# Tuning a nanobody against a histidine triad protein

The starting design is a 123-residue nanobody that sits against a histidine triad (HIT) protein from Actinomycetes, using all three CDR loops and part of its framework. All structures and binding effects described here are computed, not measured in a laboratory.

Target sequence: MTASCVFCAITAGRAPAKVVKEWDDAIAIVPLGPVTAGHVLVIPRAHVADFADDPEVTGATARRAAQLCRDLHLVHANLITSRGAEATQTVFHLHLHLVPRAATDGLALPWDGVRTTAEEAT

Starting nanobody: QVQLVESGGGLVQAGGSLRLSCAASGSIDNYILLGWYRQAPGKERELVAAIILEAVINYADSVKGRFTISRDNAKNTVYLQMNSLKPEDTAVYYCNFIKMRDVTRRGPNKDYWGKGTPVTVSS

Here is the predicted structure of the unmutated complex.
């Protein structure tokens, strides 16, 4: 755990965040800049940088995200996490994006053809 | 503490309509879930419709196209419009609200249930 990590502060209850669900080992919160309605972050309390640093933590966090998806009755969703700055990671504490999806939401995935300029529009 | 009171249930013929209301004693802003569940005799409680994180709307497959969930924040009320009712819709209907909280405040997210309103659909 580092003193400057925003997710460490949130999981410890020292910084504000809207809580969707808590577990002994993880927390689910509403992100500050949601990409769509219902976007949730699932974050382990343990400070690991990304999904490859500690597979046991990643596995446990993913189980929480999967159960939350079911508990919130989300029919269509992506579960996304990034490792490294070139994958756009800016906070080096593992977080899983649970992103509800709809046919007309305009959100792109890496395989949606030519690299779209959706990032520039936001 | 928030109290939830359901109303609008009753006896209706198949093919008819009912509108259920769930009136909350306080604001319905800032909720994880605003939803309707039902329980028929001898069956488990099941989700009917929910508004999740203020915008994602889901329905049970058995009611899609016939039921509509909506809300009126000014009246602190959530509605379930039930059209084209079938005898299989006969159940006690409950509203369930789960409140958002800030992580800096201790305790679990508060989970509120109404006492239920019975709906009987006769053939």
């Amino acid at each position: 755990m580092t003193a400057s990590c925003v997710f460490c502060a949130i999981t410890a209850g020292r910084a504000p965040a809207k809580v969707v669900k808590e577990w002994d080992d993880a927390i689910a919160i509403v992100p500050l800049g949601p990409v769509t309605a219902g976007h949730v972050l699932v974050i382990p309390r343990a400070h690991v940088a990304d999904f490859a640093d500690d597979p046991e933590v990643t596995g446990a966090t993913a189980r929480r995200a999967a159960q939350l998806c079911r508990d919130l009755h989300l029919v269509h969703a992506n579960l996304i996490t990034s490792r490294g700055a070139e994958a756009t990671q800016t906070v080096f504490h593992l977080h899983l994006h649970l992103v509800p999806r709809a046919a007309t939401d305009g959100l792109a995935l890496p395989w949606d053809g030519v690299r779209t300029t959706a990032e520039e529009a936001t | 503490q928030v109290q939830l009171v359901e109303s609008g249930g009753g006896l209706v013929q198949a093919g008819g309509s009912l509108r259920l209301s769930c009136a909350a004693s306080g604001s319905i802003d800032n909720y994880i879930l605003l939803g309707w569940y039902r329980q028929a005799p001898g069956k488990e409680r099941e989700l009917v419709a929910a508004i999740i994180l203020e915008a994602v709307i889901n329905y049970a497959d058995s009611v899609k196209g016939r039921f509509t969930i909506s809300r009126d924040n000014a009246k602190n009320t959530v509605y379930l419009q039930m059209n084209s009712l079938k005898p299989e819709d006969t159940a006690v209907y409950y509203c369930n609200f789960i409140k958002m909280r800030d992580v800096t405040r201790r305790g679990p997210n508060k989970d509120y249930w109404g006492k239920g309103t019975p709906v009987t659909v006769s053939s």

Numbering runs sequentially along each chain, without an antibody scheme.

The binder's CDR3 lies along target residues Gly13 to Val19. Its Arg101 and Val103 form backbone-to-backbone hydrogen bonds with target Val19 and Ala17 respectively, and Arg101 adds a salt bridge to target Glu22.

In CDR1, Ile32 rests on target Val20. In CDR2, Ile52 meets target Leu72, Leu53 meets target Gly38, and Val56 lies against target Ala37 and Pro100. Binder Tyr37, Leu47 and Asn58 gather around the target's His73.

Each candidate is made from, and compared with, the best design so far: the incumbent.

## M100W

M100W, in CDR3, is predicted to impair binding. The methionine lies against target Lys18 and Val30, and tryptophan keeps both while also reaching Val19 and Val20. However, binder Asp102 loses its hydrogen bond to target Ala17. The rigid ring may fit the loop less comfortably than a flexible methionine, despite touching more. Met100 stays.

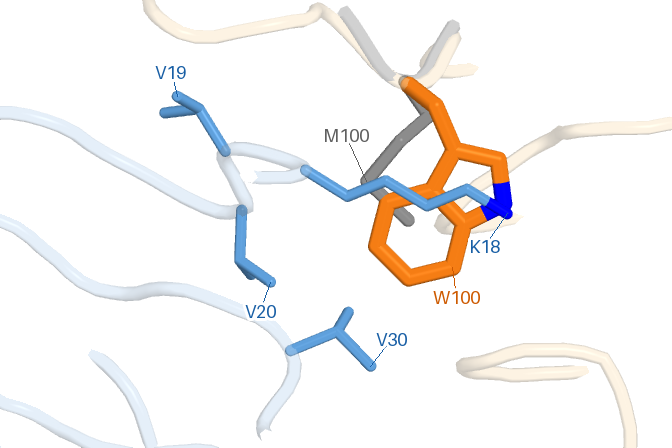
M100W beside target Lys18, Val19, Val20 and Val30, with the old side chain gray, the new one orange and target residues blue. Throughout, dashed lines are the polar contacts of just the one model drawn; the text follows the consensus of the predictions, so the two can differ.

## T104S

With T104S in CDR3, the modelled interaction is essentially unchanged. Serine lacks threonine's methyl group and gives up the contact with target Ala15. Binder Asp102 also lets go of target Pro16 and Ala17, and binder Val103 of target Ile27. New contacts may compensate, as binder Ile52 reaches target Leu74 and binder Met100 reaches target Val20. The mutation is not adopted.

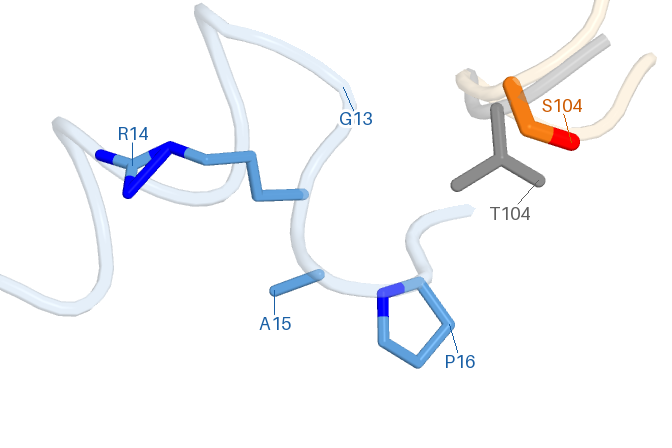
T104S with target residues Gly13 to Pro16.

## D102F

D102F is predicted to destabilize the complex severely. The CDR3 aspartate touches target Pro16 and hydrogen-bonds to the Ala17 backbone, whereas phenylalanine leans on target Lys18. Binder Val103 and Thr104 also lose target Gly13 and Ala15 respectively.

T104S sheds several of the same contacts at no clear cost, so their loss is an incomplete explanation. Added bulk or the missing charge may matter too. The starting design remains the incumbent.

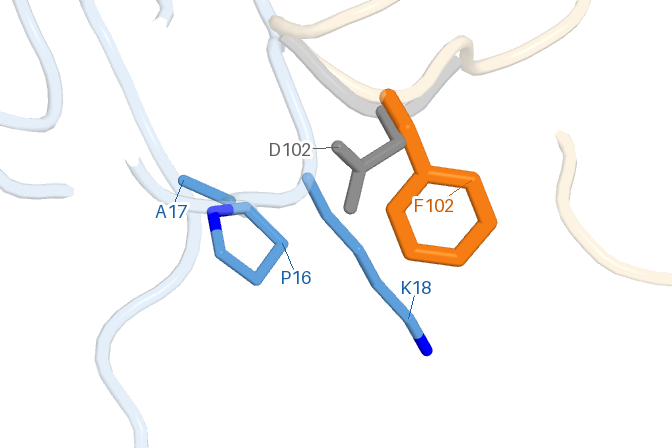
D102F next to target Pro16, Ala17 and Lys18.

## L33D + V103I

The candidate carrying L33D + V103I ranks lower and is dropped. In CDR1, Leu33 only grazes target His73, and aspartate finds no lasting partner. In CDR3, Val103 nestles among target Gly13, Pro16, Ala17, Val19 and Ile27. Isoleucine keeps the backbone bond but trades Pro16 for Ile10, while binder Met100 gains target Val19. Either an unpaired charge or the larger side chain could be responsible.

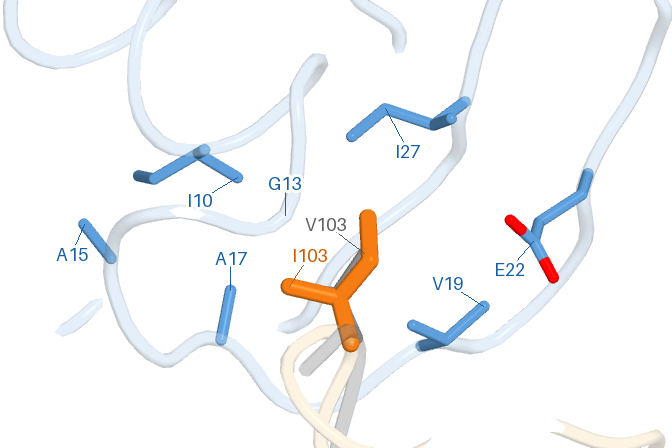
V103I among target Ile10, Gly13, Ala17, Val19 and Ile27.

## L53N + A55L

The CDR2 pair L53N + A55L is computed to be highly unfavorable. Beforehand, Leu53 covers target Gly38 and Ala55 just brushes target Ala37. Afterwards, the nanobody cannot be placed reliably, so there are no new contacts to read. A polar amide may be a poor substitute for leucine, or the larger residue at 55 may crowd the target. Neither mutation is kept.

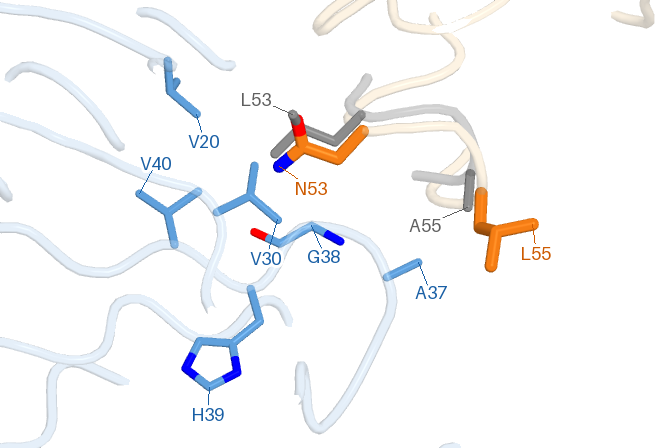
L53N + A55L near target Val20, Val30, Ala37 and Gly38.

## I52L + L53N

I52L + L53N also ranks far below the incumbent, which stays. The original CDR2 residues contact target Leu72 and Gly38, but the candidate's binding position is uncertain. Sharing L53N with the previous candidate casts suspicion on the asparagine, although it is never tested alone.

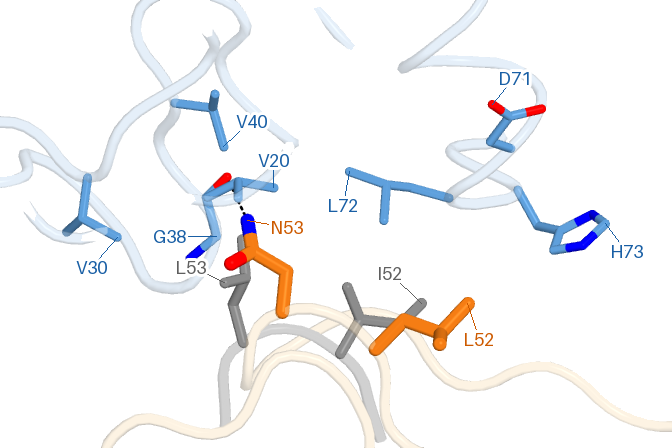
I52L + L53N with target Val20, Gly38, Leu72 and His73.

## V103T + G107T

With V103T + G107T in CDR3, the modelled interaction gets weaker. Thr103 keeps the backbone bond to target Ala17 but loses all of valine's packing. Gly107 lightly touches target Glu22, while Thr107 holds no steady contact. Binder Asp102 and Thr104 disengage too, though binder Ile52 gains target His73.

Threonine is shaped like valine, with a hydroxyl replacing a methyl, so polarity in a greasy pocket is a plausible cause. G107T may also contribute, and both are discarded.

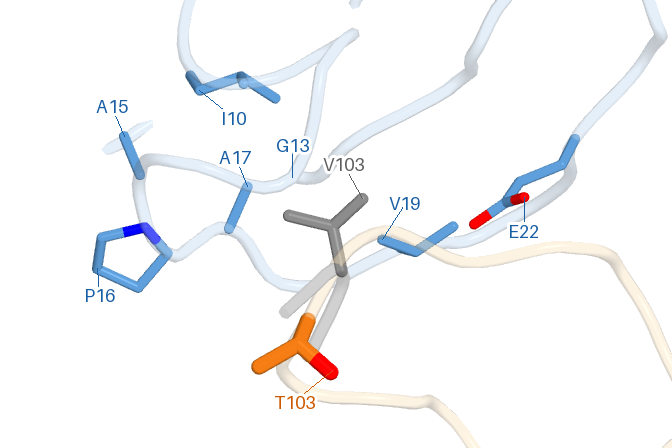
V103T facing target Gly13, Pro16, Ala17 and Val19.

## L53T + V56D

L53T + V56D is predicted to impair binding greatly. The original CDR2 side chains cover target Gly38, Ala37 and Pro100, and no dependable arrangement emerges once they are replaced. Those target residues offer no charge to balance an aspartate, so polar groups here probably shed water for little return. The two effects cannot be separated, and the incumbent stands.

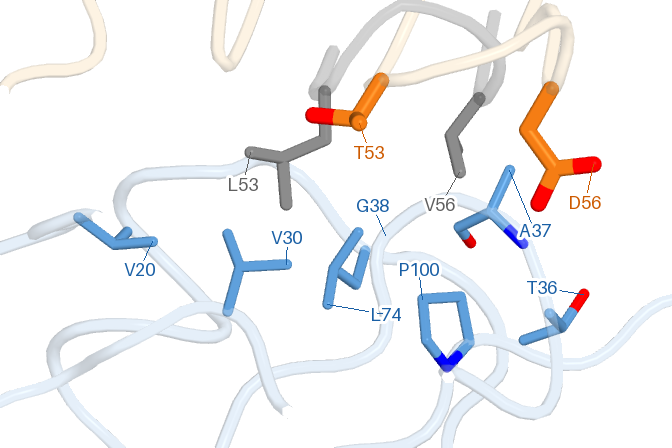
L53T + V56D near target Ala37, Gly38 and Pro100.

## L33K + D102K

L33K + D102K is computed to be strongly unfavorable and is set aside. In the incumbent, Leu33 skims target His73 and Asp102 engages target Pro16 and Ala17. With lysines in CDR1 and CDR3, the model settles on no trustworthy complex. Repulsion between binder Lys102 and target Lys18 is conceivable, but no contacts are available to support it.

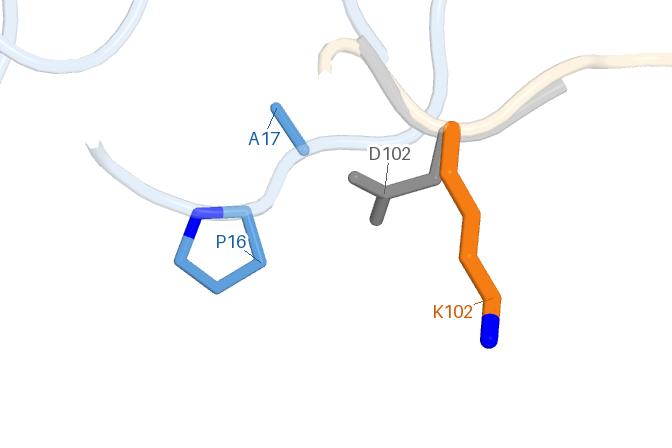
D102K beside target Pro16 and Ala17.

## N58V

N58V, in CDR2, is predicted to stabilize the complex. Asparagine hydrogen-bonds to the backbone of target His73, and valine replaces that bond with packing against the same residue. An interface hydrogen bond must compete with water, so a compact nonpolar contact may be worth more here. This candidate becomes the incumbent.

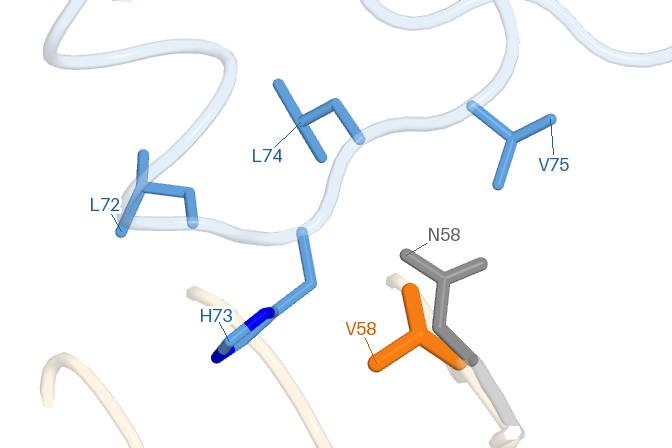
N58V with target residues Leu72 to Val75.

## N30D

Adding N30D in CDR1 leaves the ranking about level. Asparagine hardly reaches target Lys18, whereas aspartate forms a salt bridge with it. The attraction may only just repay the cost of pulling both charges from water. The incumbent continues with N58V alone.

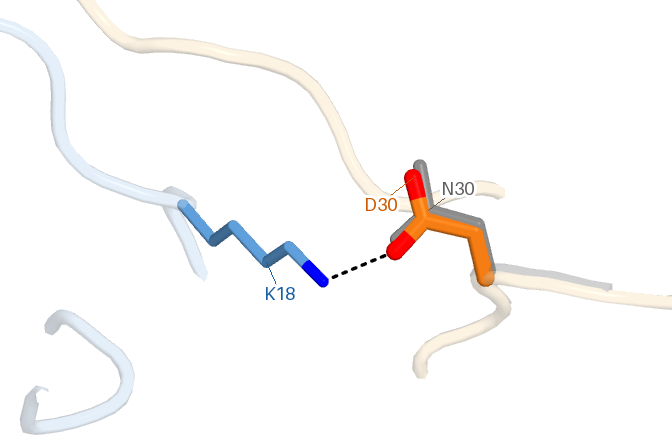
N30D and target Lys18.

## A55V

A55V is predicted to destabilize the complex. In the current incumbent, this CDR2 alanine rests on target Ala37, and valine does the same, so the contacts do not explain the result. Limited room would fit both this outcome and the earlier candidate containing A55L. Alanine is retained.

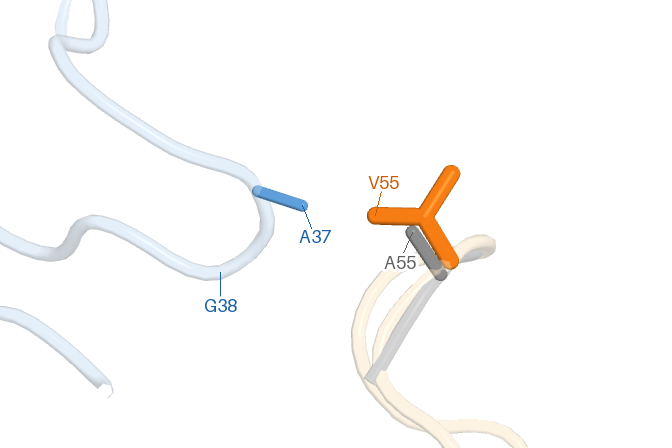
A55V beside target Ala37 and Gly38.

## Y31P + L33I

The CDR1 pair Y31P + L33I is predicted to improve binding. Neither tyrosine nor proline at 31 keeps steady contact with the target. Nor does the incumbent's Leu33, but isoleucine settles against target Leu72. Target Val20 gains packing from binder Leu53 and a hydrogen bond to its backbone from binder Asn109, while binder Ala55 leaves target Ala37.

Isoleucine may supply useful packing and proline may stiffen the loop, but neither can be credited separately. Both join N58V in the new incumbent.

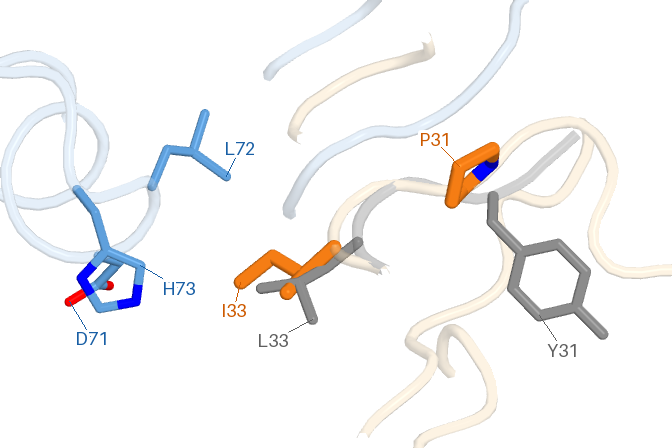
Y31P + L33I with target Asp71, Leu72 and His73.

## I52V

I52V makes no clear difference to predicted binding. The shorter CDR2 side chain still reaches target Leu72. Binder Asn109 loses its new bond to the target Val20 backbone, which suggests that this bond is not decisive. The incumbent keeps isoleucine.

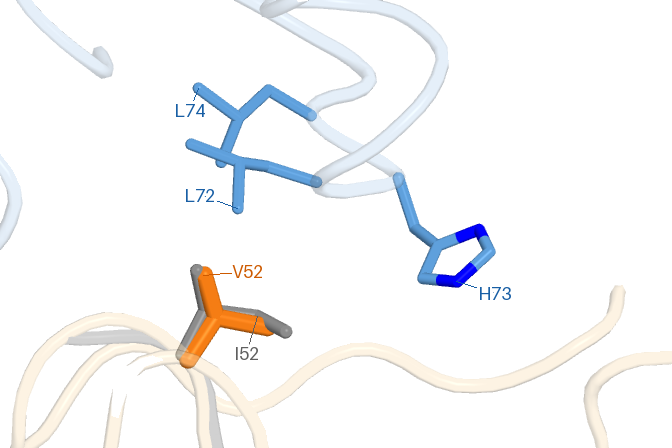
I52V near target Leu72, His73 and Leu74.

## D102Y + V103I

D102Y + V103I, in CDR3, ranks lower and is not carried forward. Like phenylalanine earlier, tyrosine exchanges target Pro16 and Ala17 for Lys18. Ile103 keeps its backbone bond but lacks valine's contacts with target Gly13 and Ile27, and binder Thr104 loses target Ala15. The larger pair may seat the loop less well, though their individual shares are unknown.

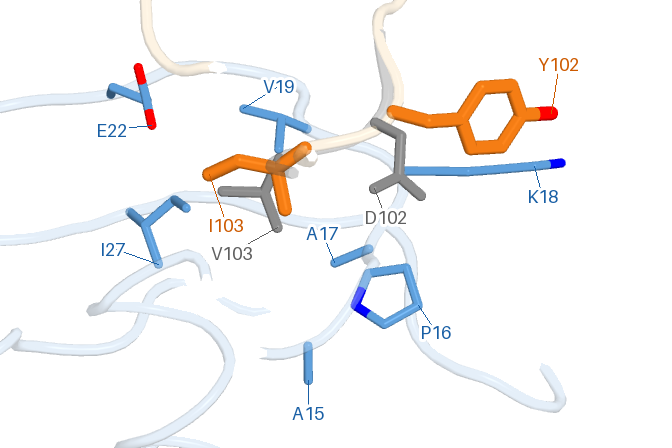
D102Y + V103I alongside target Ala15 to Val19 and Ile27.

## The final design

The best design carries Y31P + L33I + N58V. It ranks far above the start, and its interface is predicted with confidence.

Final nanobody: QVQLVESGGGLVQAGGSLRLSCAASGSIDNPIILGWYRQAPGKERELVAAIILEAVIVYADSVKGRFTISRDNAKNTVYLQMNSLKPEDTAVYYCNFIKMRDVTRRGPNKDYWGKGTPVTVSS

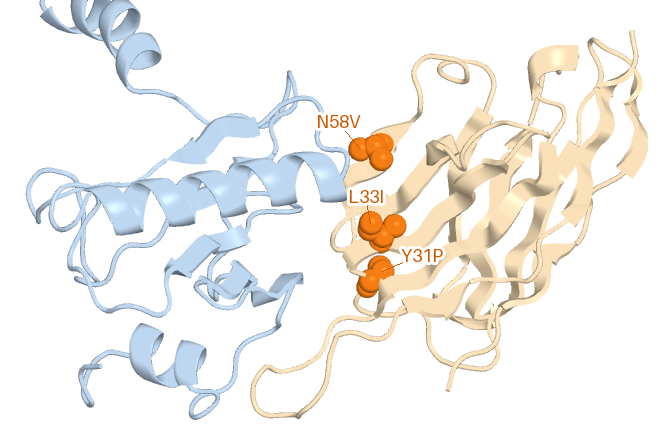
The final complex, with the target pale blue, the binder pale orange and the side chains of Y31P + L33I + N58V as orange spheres.

## What this target wants from a binder

The predictions favor a CDR3 that pairs with the target backbone at Ala17 and Val19, through binder Val103 and Arg101. Flexible Met100, small acidic Asp102 and nonpolar Val103 rank above every candidate that replaces them, although position 103 only changes alongside another mutation. Arg101 is never varied.

Around target Leu72 and His73, they favor branched hydrophobic residues on the binder: valine at 58, isoleucine or valine at 52, and isoleucine at 33 together with proline at 31. Near target Ala37 and Gly38, the preferred binder keeps nonpolar Leu53 and Val56 and a small Ala55.

The predictions argue against aromatic bulk at binder positions 100 and 102, and against enlarging 55. On the less direct evidence of paired mutations, they also disfavor charge at 33, lysine at 102, and polar side chains at 53, 56 and 103.